The target is a phasin domain-containing protein from Flavobacterium: MEMFSKKERKQLQEISKKNTQLFKEAVKEIEEVYADLNNAYSAIDTVTEEFIKFTEEIKPKVEEADIVKMQAFAKKLAKVDKVARDAVRDVRDVLRSTKKRLKEIQREVN

The starting design is a 64-residue minibinder: SLIETLEKIKSILLRIIAPLVSVVNDDDDDDDNDDLKEIIKALEKFVARVERFIEKLKEAEKEE

Folding the sequences together gives this model.
Amino acid sequence: MEMFSKKERKQLQEISKKNTQLFKEAVKEIEEVYADLNNAYSAIDTVTEEFIKFTEEIKPKVEEADIVKMQAFAKKLAKVDKVARDAVRDVRDVLRSTKKRLKEIQREVN
Amino acid sequence: SLIETLEKIKSILLRIIAPLVSVVNDDDDDDDNDDLKEIIKALEKFVARVERFIEKLKEAEKEE
């Protein structure tokens, strides 16, 4: 390990502190996106579930051609709902991994 | 890297937006899709927020 001057050691400490702060800020940003994404997913899920229920309720009351169109739309909504649910899970996994990396960085500083 | 992590978050958000926009565009009854349009707007704001933070990190790398 090369010897560092007092000035060089202080510069290295400031770089490490800046990197730790950037990591903390990234975790905070991902947490906020995760919270907001959960709200967006909840809205998608509500719309999807209500439309599916509505389609089933009116099925005996409408023409076959109309219910086929409505069921096709409900199927597309259900697909969007699944994509959103999977996205929430994937963001959660990224957040957990990023928090773990932050803890490792903080441990190395000490 | 943090930029790669945030690019992944951006990619995940875009995976929702594309099919949701497709659903809205396939329906000719524009007035019935106002809730879905508002959800798309919210998701686009999330993407813009992530993009701005990525820009901040790229600028921080250049100022070294």
């Amino acid at each position: 390990m090369e010897m560092f001057s007092k000035k060089e050691r202080k510069q290295l400490q400031e770089i490490s502190k800046k990197n730790t702060q950037l990591f903390k800020e990234a975790v905070k940003e991902i947490e906020e996106v995760y919270a907001d994404l959960n709200n967006a997913y909840s809205a998608i899920d509500t719309v999807t579930e209500e439309f599916i229920k509505f389609t089933e309720e009116i099925k005996p009351k409408v023409e076959e051609a109309d219910i086929v169109k409505m069921q096709a739309f409900a199927k597309k909504l259900a697909k969007v709902d699944k994509v959103a649910r999977d996205a929430v899970r994937d963001v959660r996994d990224v957040l957990r991994s990023t928090k773990k990396r932050l803890k490792e960085i903080q441990r190395e500083v000490n | 890297s943090l930029i790669e992590t945030l690019e992944k978050i951006k990619s995940i958000l875009l995976r929702i937006i594309a099919p949701l926009v497709s659903v809205v565009n396939d329906d000719d009854d524009d007035d019935d899709n106002d809730d879905l349009k508002e959800i798309i707007k919210a998701l686009e704001k999330f993407v813009a927020r992530v993009e701005r933070f990525i820009e901040k990190l790229k600028e921080a790398e250049k100022e070294e």

The binder's two helices lie along a helical site, where hydrophobic target residues such as L22, I30, I44, F73 and V91 are flanked by charged ones, including E25, E29, D36 and D90. All structures and outcomes here are computed predictions, not measurements. Each variant is compared with the working design, the best so far, and its mutations carry forward only where stated.

## L2K+D26E

What does L2K+D26E do? It is predicted to diminish binding. Binder L2 normally rests against target L22, F23 and A26, while the loop's D26 pairs with target K76. The variant cannot be placed reliably, so its contacts are unknown.

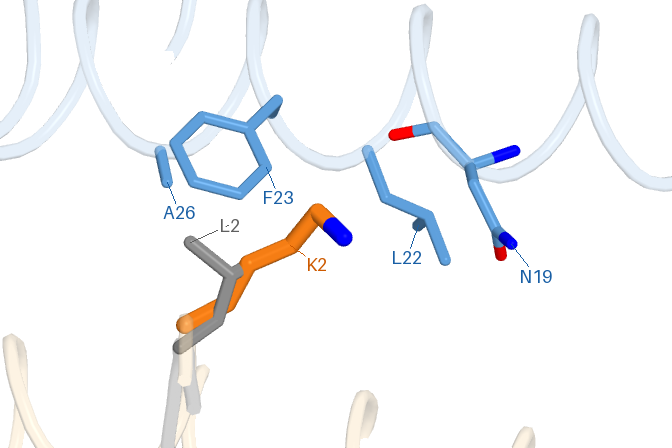
L2K overlaid on the earlier pose near target L22, F23 and A26, with the old side chain gray, the new orange and target residues blue. In every panel, a dashed line is a polar contact in that particular model; the discussion ignores those that don't recur across predictions.

## D26E

And D26E alone? It is predicted to be neutral. The longer acid keeps the salt bridge to target K76, which suggests that the previous loss comes from putting lysine in a hydrophobic patch.

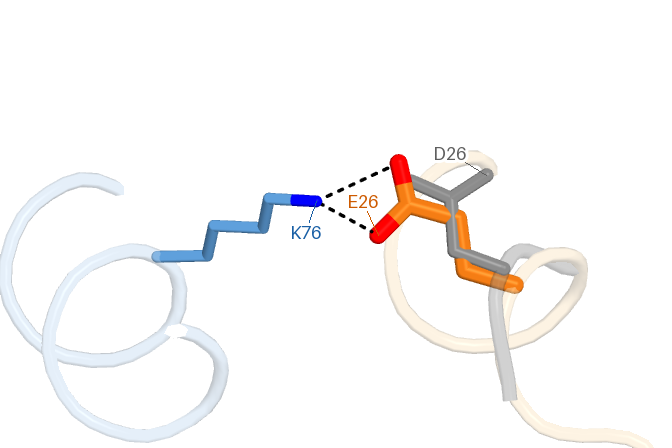
D26E beside target K76.

## L2V+I39E

How does L2V+I39E fare? The modelled interaction gets much weaker, with no dependable pose. Valine shortens binder position 2, and glutamate brings charge to where the second helix meets target A43 and I44. Either could be responsible.

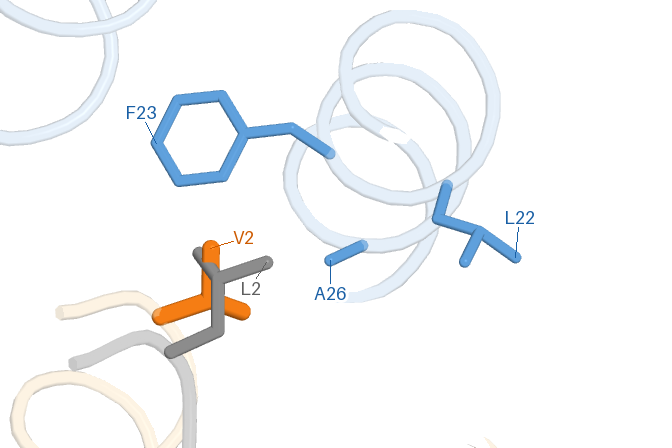
L2V near target L22, F23 and A26.

## R15A

Does R15A matter? Predicted binding hardly changes. The first helix loses its salt bridge to target D90, and alanine only grazes target V83. Elsewhere, binder P19 gains target V80 while binder L13 loses target L37. The bridge appears dispensable.

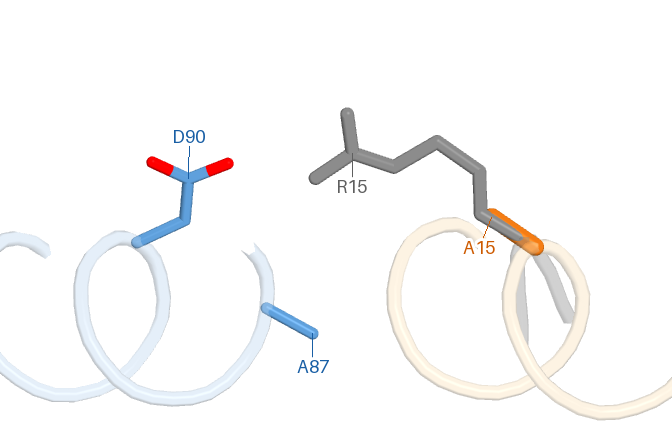
R15A with target A87 and D90.

## L36R+A60T

What follows from L36R+A60T? The predicted effect is strongly negative, and the pose becomes uncertain. On the second helix, L36 ordinarily contacts target L77, whereas A60 just brushes target K18. Charging a hydrophobic contact is a plausible cause, though neither mutation is tested alone.

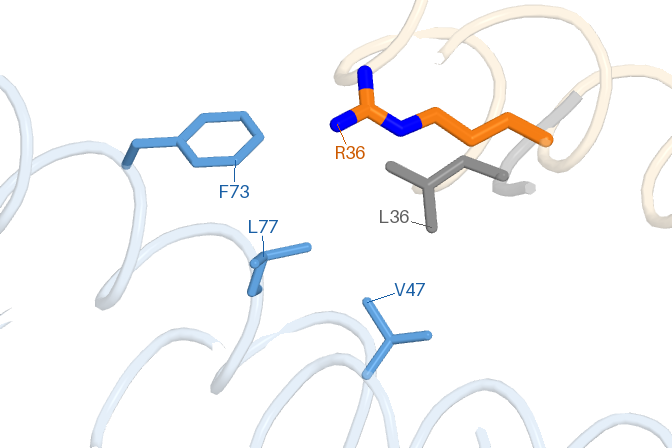
L36R among target V47, F73 and L77.

## P19I+A60R

What about P19I+A60R? It is predicted to be highly deleterious. Binder P19 sits in the first helix, lightly touching target V80 and V83, and binder A60 is similarly peripheral. With no reliable placement for the variant, these faint contacts leave the loss unexplained.

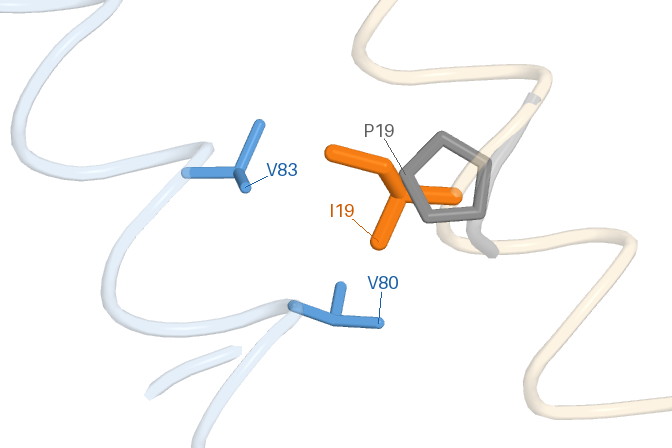
P19I overlaid on the earlier pose beside target V80 and V83.

## V23W

How does binding respond to V23W? It is predicted to fall sharply. Binder V23, late in the first helix, lies against target F73 and K76. Tryptophan yields no trustworthy pose, perhaps because its rigid double ring is too large for that space.

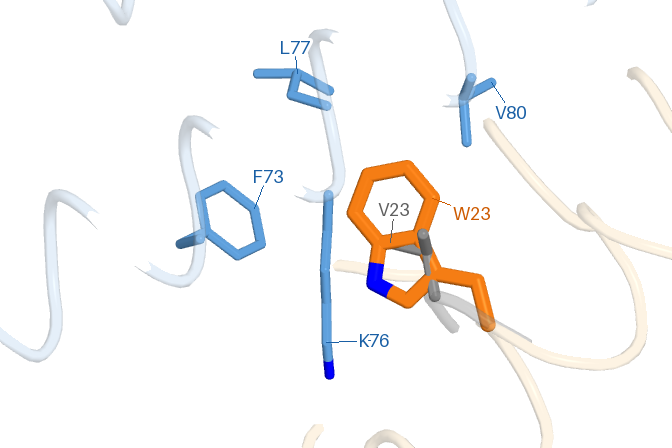
V23W among target F73, K76, L77 and V80.

## I16V+V23L

What happens with I16V+V23L? The modelled interaction gets much stronger, and this becomes the working design. Binder L23 keeps target F73 and K76 and also reaches L77, while binder V16 retains target A84 but gives up A87. Binder P19, L43 and E63 gain contacts with target V80, A40 and K18, respectively. Leucine may fill space that tryptophan would crowd, but the credit belongs to the pair.

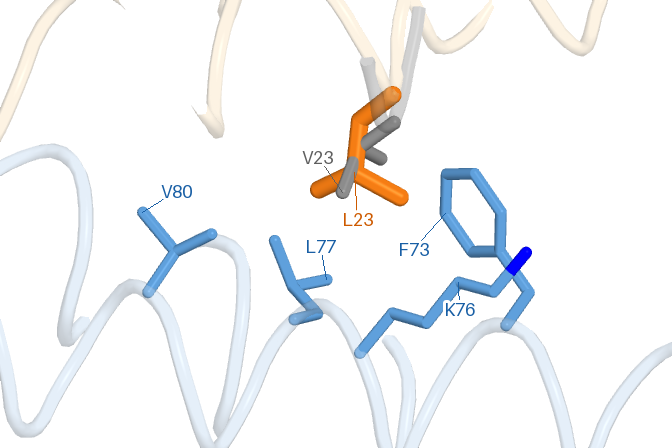
V23L among target F73, K76, L77 and V80.

## I9M

Does I9M make a difference? It is predicted to diminish binding greatly. On the first helix, methionine keeps target I30 and V91 but trades V94 for V33, and binder E63 loses its bridge to target K18. Isoleucine and methionine are both hydrophobic, so shape probably matters here.

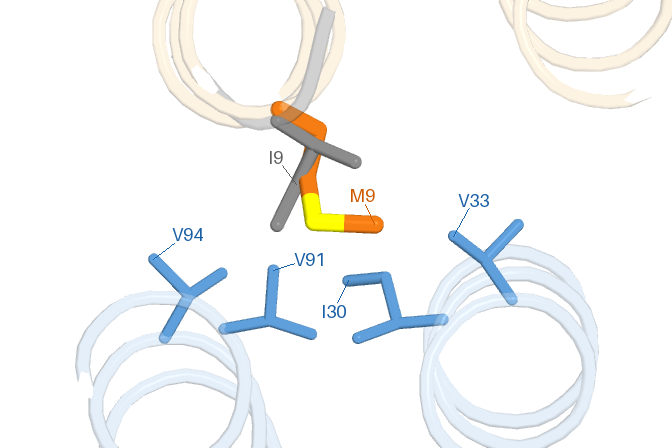
I9M with target I30, V33, V91 and V94.

## D32N+K56V

Where does D32N+K56V lead? The predicted effect is strongly negative. Binder position 32 skims target F51 either way, but valine at 56 loses the salt bridge to target E25 and finds no steady partner. Binder L2 and P19 also lose target L22 and V80, respectively. The missing bridge may contribute, although it is not isolated.

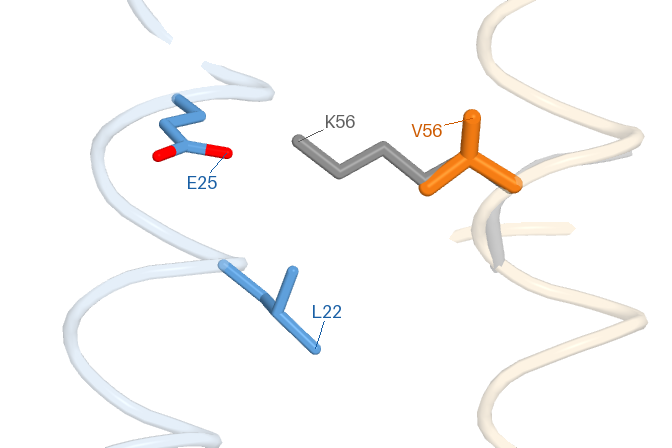
K56V near target L22 and E25.

## L6F

What does L6F change? It is predicted to boost binding substantially, and it joins the working design. Leucine on the first helix contacts target I30, whereas phenylalanine spans target A26, E29 and I30. The ring's broader coverage seems to outweigh binder I9 losing target V91.

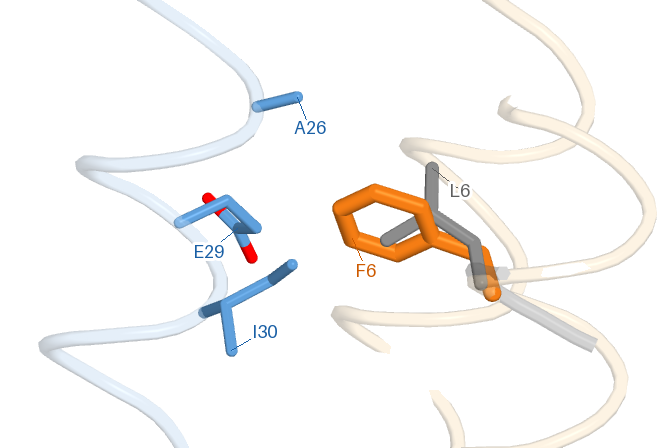
L6F against target A26, E29 and I30.

## R49E

What if R49E reverses a charge? The modelled interaction gets weaker. Arginine on the second helix forms salt bridges with target E29 and D36. Glutamate puts a negative charge near those same acids, probably replacing attraction with repulsion.

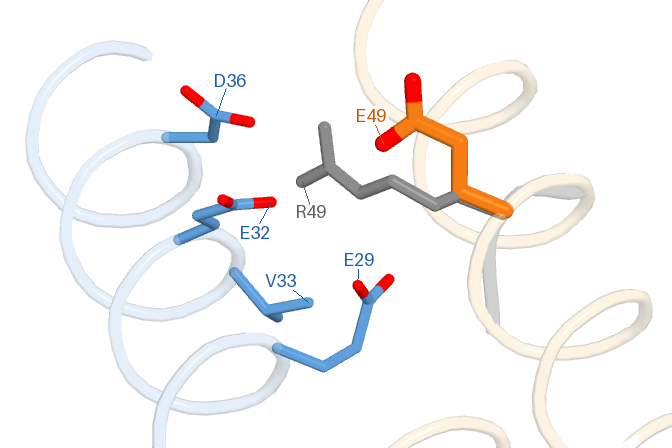
R49E facing target E29, E32 and D36.

## I9L+R49H

How does I9L+R49H compare? It is predicted to be deleterious. Histidine touches and hydrogen-bonds to target E29 but, being mostly uncharged, lacks arginine's salt bridges. Binder position 9 also shifts from target I30 and V94 to V33 and V91. Either change could explain the decline.

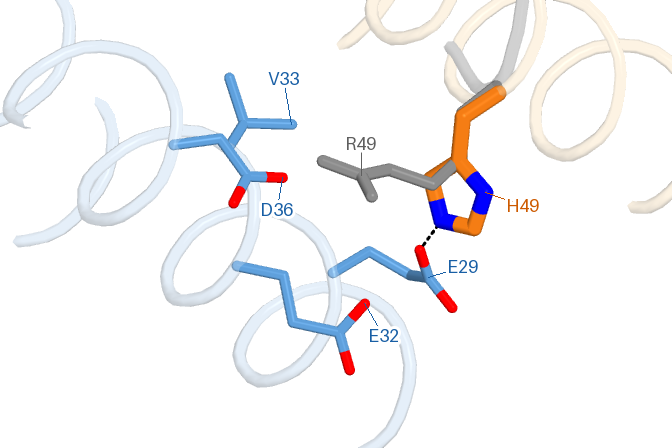
R49H facing target E29, E32 and D36.

## R49K

And R49K? The predicted effect is neutral. Lysine still leans on target E29, and it bridges to target E32 in place of E29 and D36. This acidic patch seems to care more about positive charge than about exact pairing.

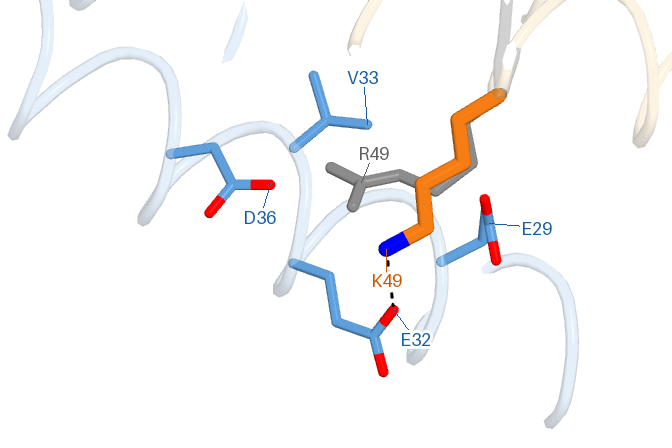
R49K facing target E29, E32 and D36.

## D32A+D35N

What comes of removing two acids with D32A+D35N? Modelled binding stays about level. Early in the second helix, alanine only brushes target V47 and F51, and asparagine preserves the contact with V47. Binder D27 loses target F73. Neither removed charge looks essential.

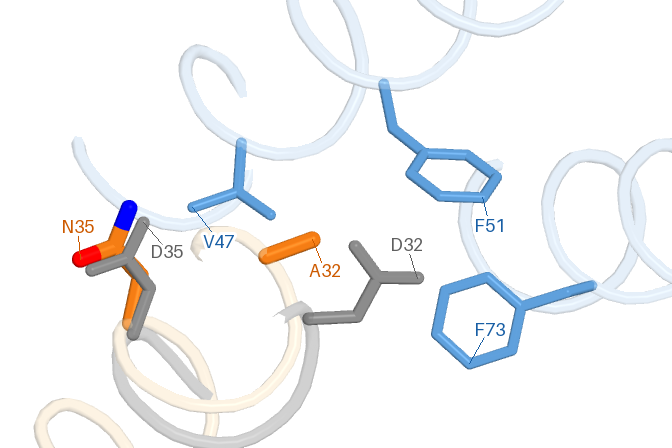
D32A+D35N near target V47, F51 and F73.

## L2D+F6L

How does L2D+F6L turn out? Predicted binding drops steeply, leaving the pose unresolved. Aspartate brings charge to the patch of target L22, F23 and A26, while F6L removes the ring covering target A26, E29 and I30. Both plausibly contribute.

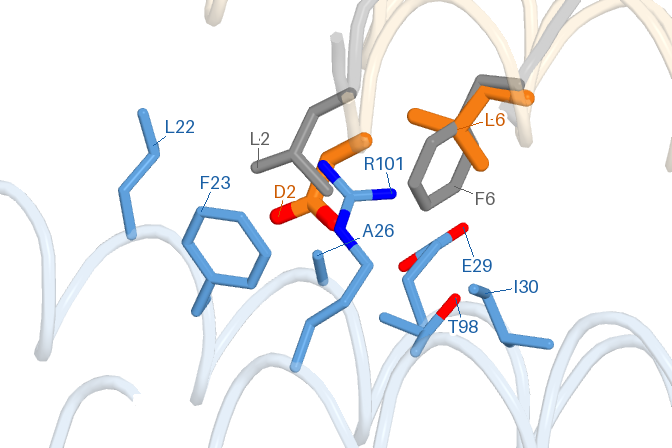
L2D+F6L overlaid on the earlier pose near target L22, F23, A26, E29 and I30.

## D32L+F46I

What is the effect of D32L+F46I? It is predicted to be beneficial, and both mutations enter the working design. Where aspartate merely grazes target F51, leucine nestles against target V47, F51 and F73. Isoleucine, midway along the second helix, keeps target D36 and adds V33. Binder V16 and R49 gain target V83 and E32, respectively, while binder D27 loses target F73. Wider hydrophobic contact probably helps, though each mutation's share is unknown.

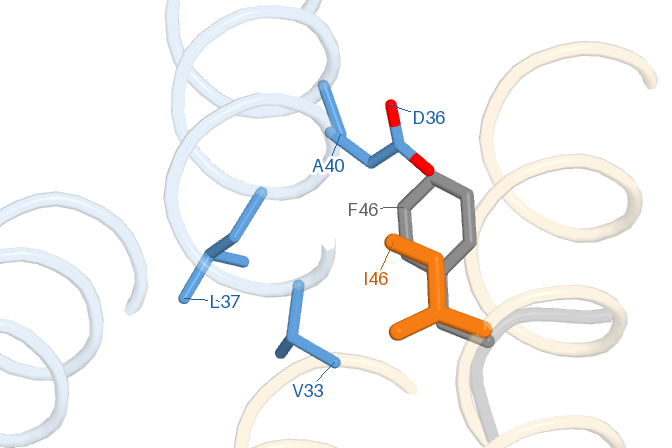
F46I with target V33, D36, L37 and A40.

## I9E+I12R

What does I9E+I12R bring? The modelled interaction gets far weaker, and no reliable pose emerges. In the working design, I9 meets target I30 and V94, and I12 meets target A87, D90 and V91. Burying charges in this largely nonpolar stretch is likely costly.

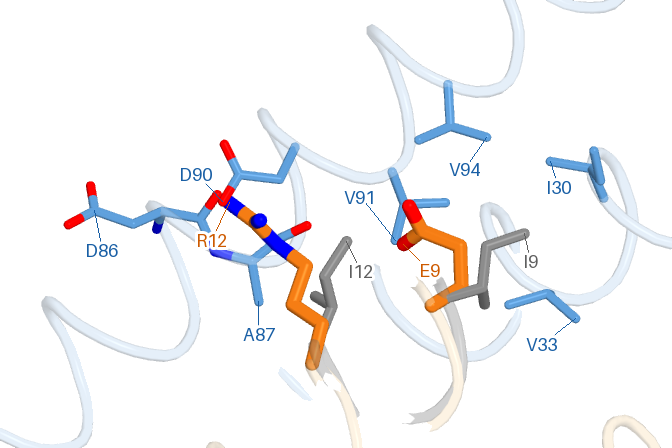
I9E+I12R overlaid on the earlier pose near target I30, A87, D90, V91 and V94.

## What the predictions favor

The best design carries L6F+I16V+V23L+D32L+F46I and is predicted to bind far more strongly than the start: SLIETFEKIKSILLRVIAPLVSLVNDDDDDDLNDDLKEIIKALEKIVARVERFIEKLKEAEKEE

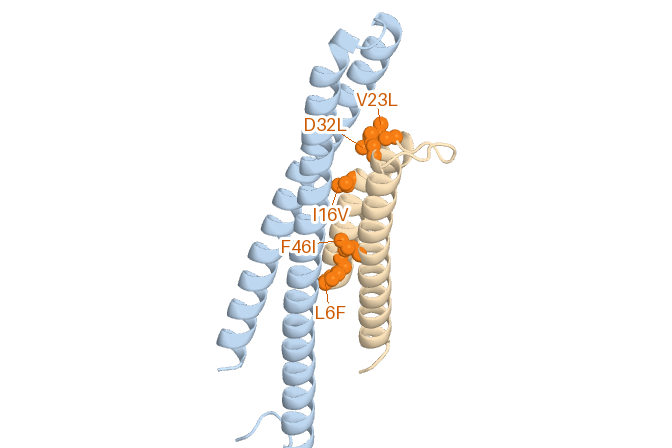
The final complex, with the target pale blue, the binder pale orange and side chains that differ from the start as orange spheres.

The predictions favor a continuous hydrophobic face with carefully sized side chains. On the binder's first helix, that means leucine at 2, phenylalanine at 6, isoleucine at 9 and 12, and V16 together with L23. On the second, it means L32 together with I46, keeping 36 and 39 nonpolar.

Along the target's acidic edge, they favor arginine or lysine at binder position 49 and probably lysine at 56. Binder positions 15, 26 and 35 tolerate the substitutions tried. The predictions argue against methionine at 9, tryptophan at 23 and an acid at 49 and, on the evidence of paired mutations, against new charges within the hydrophobic face.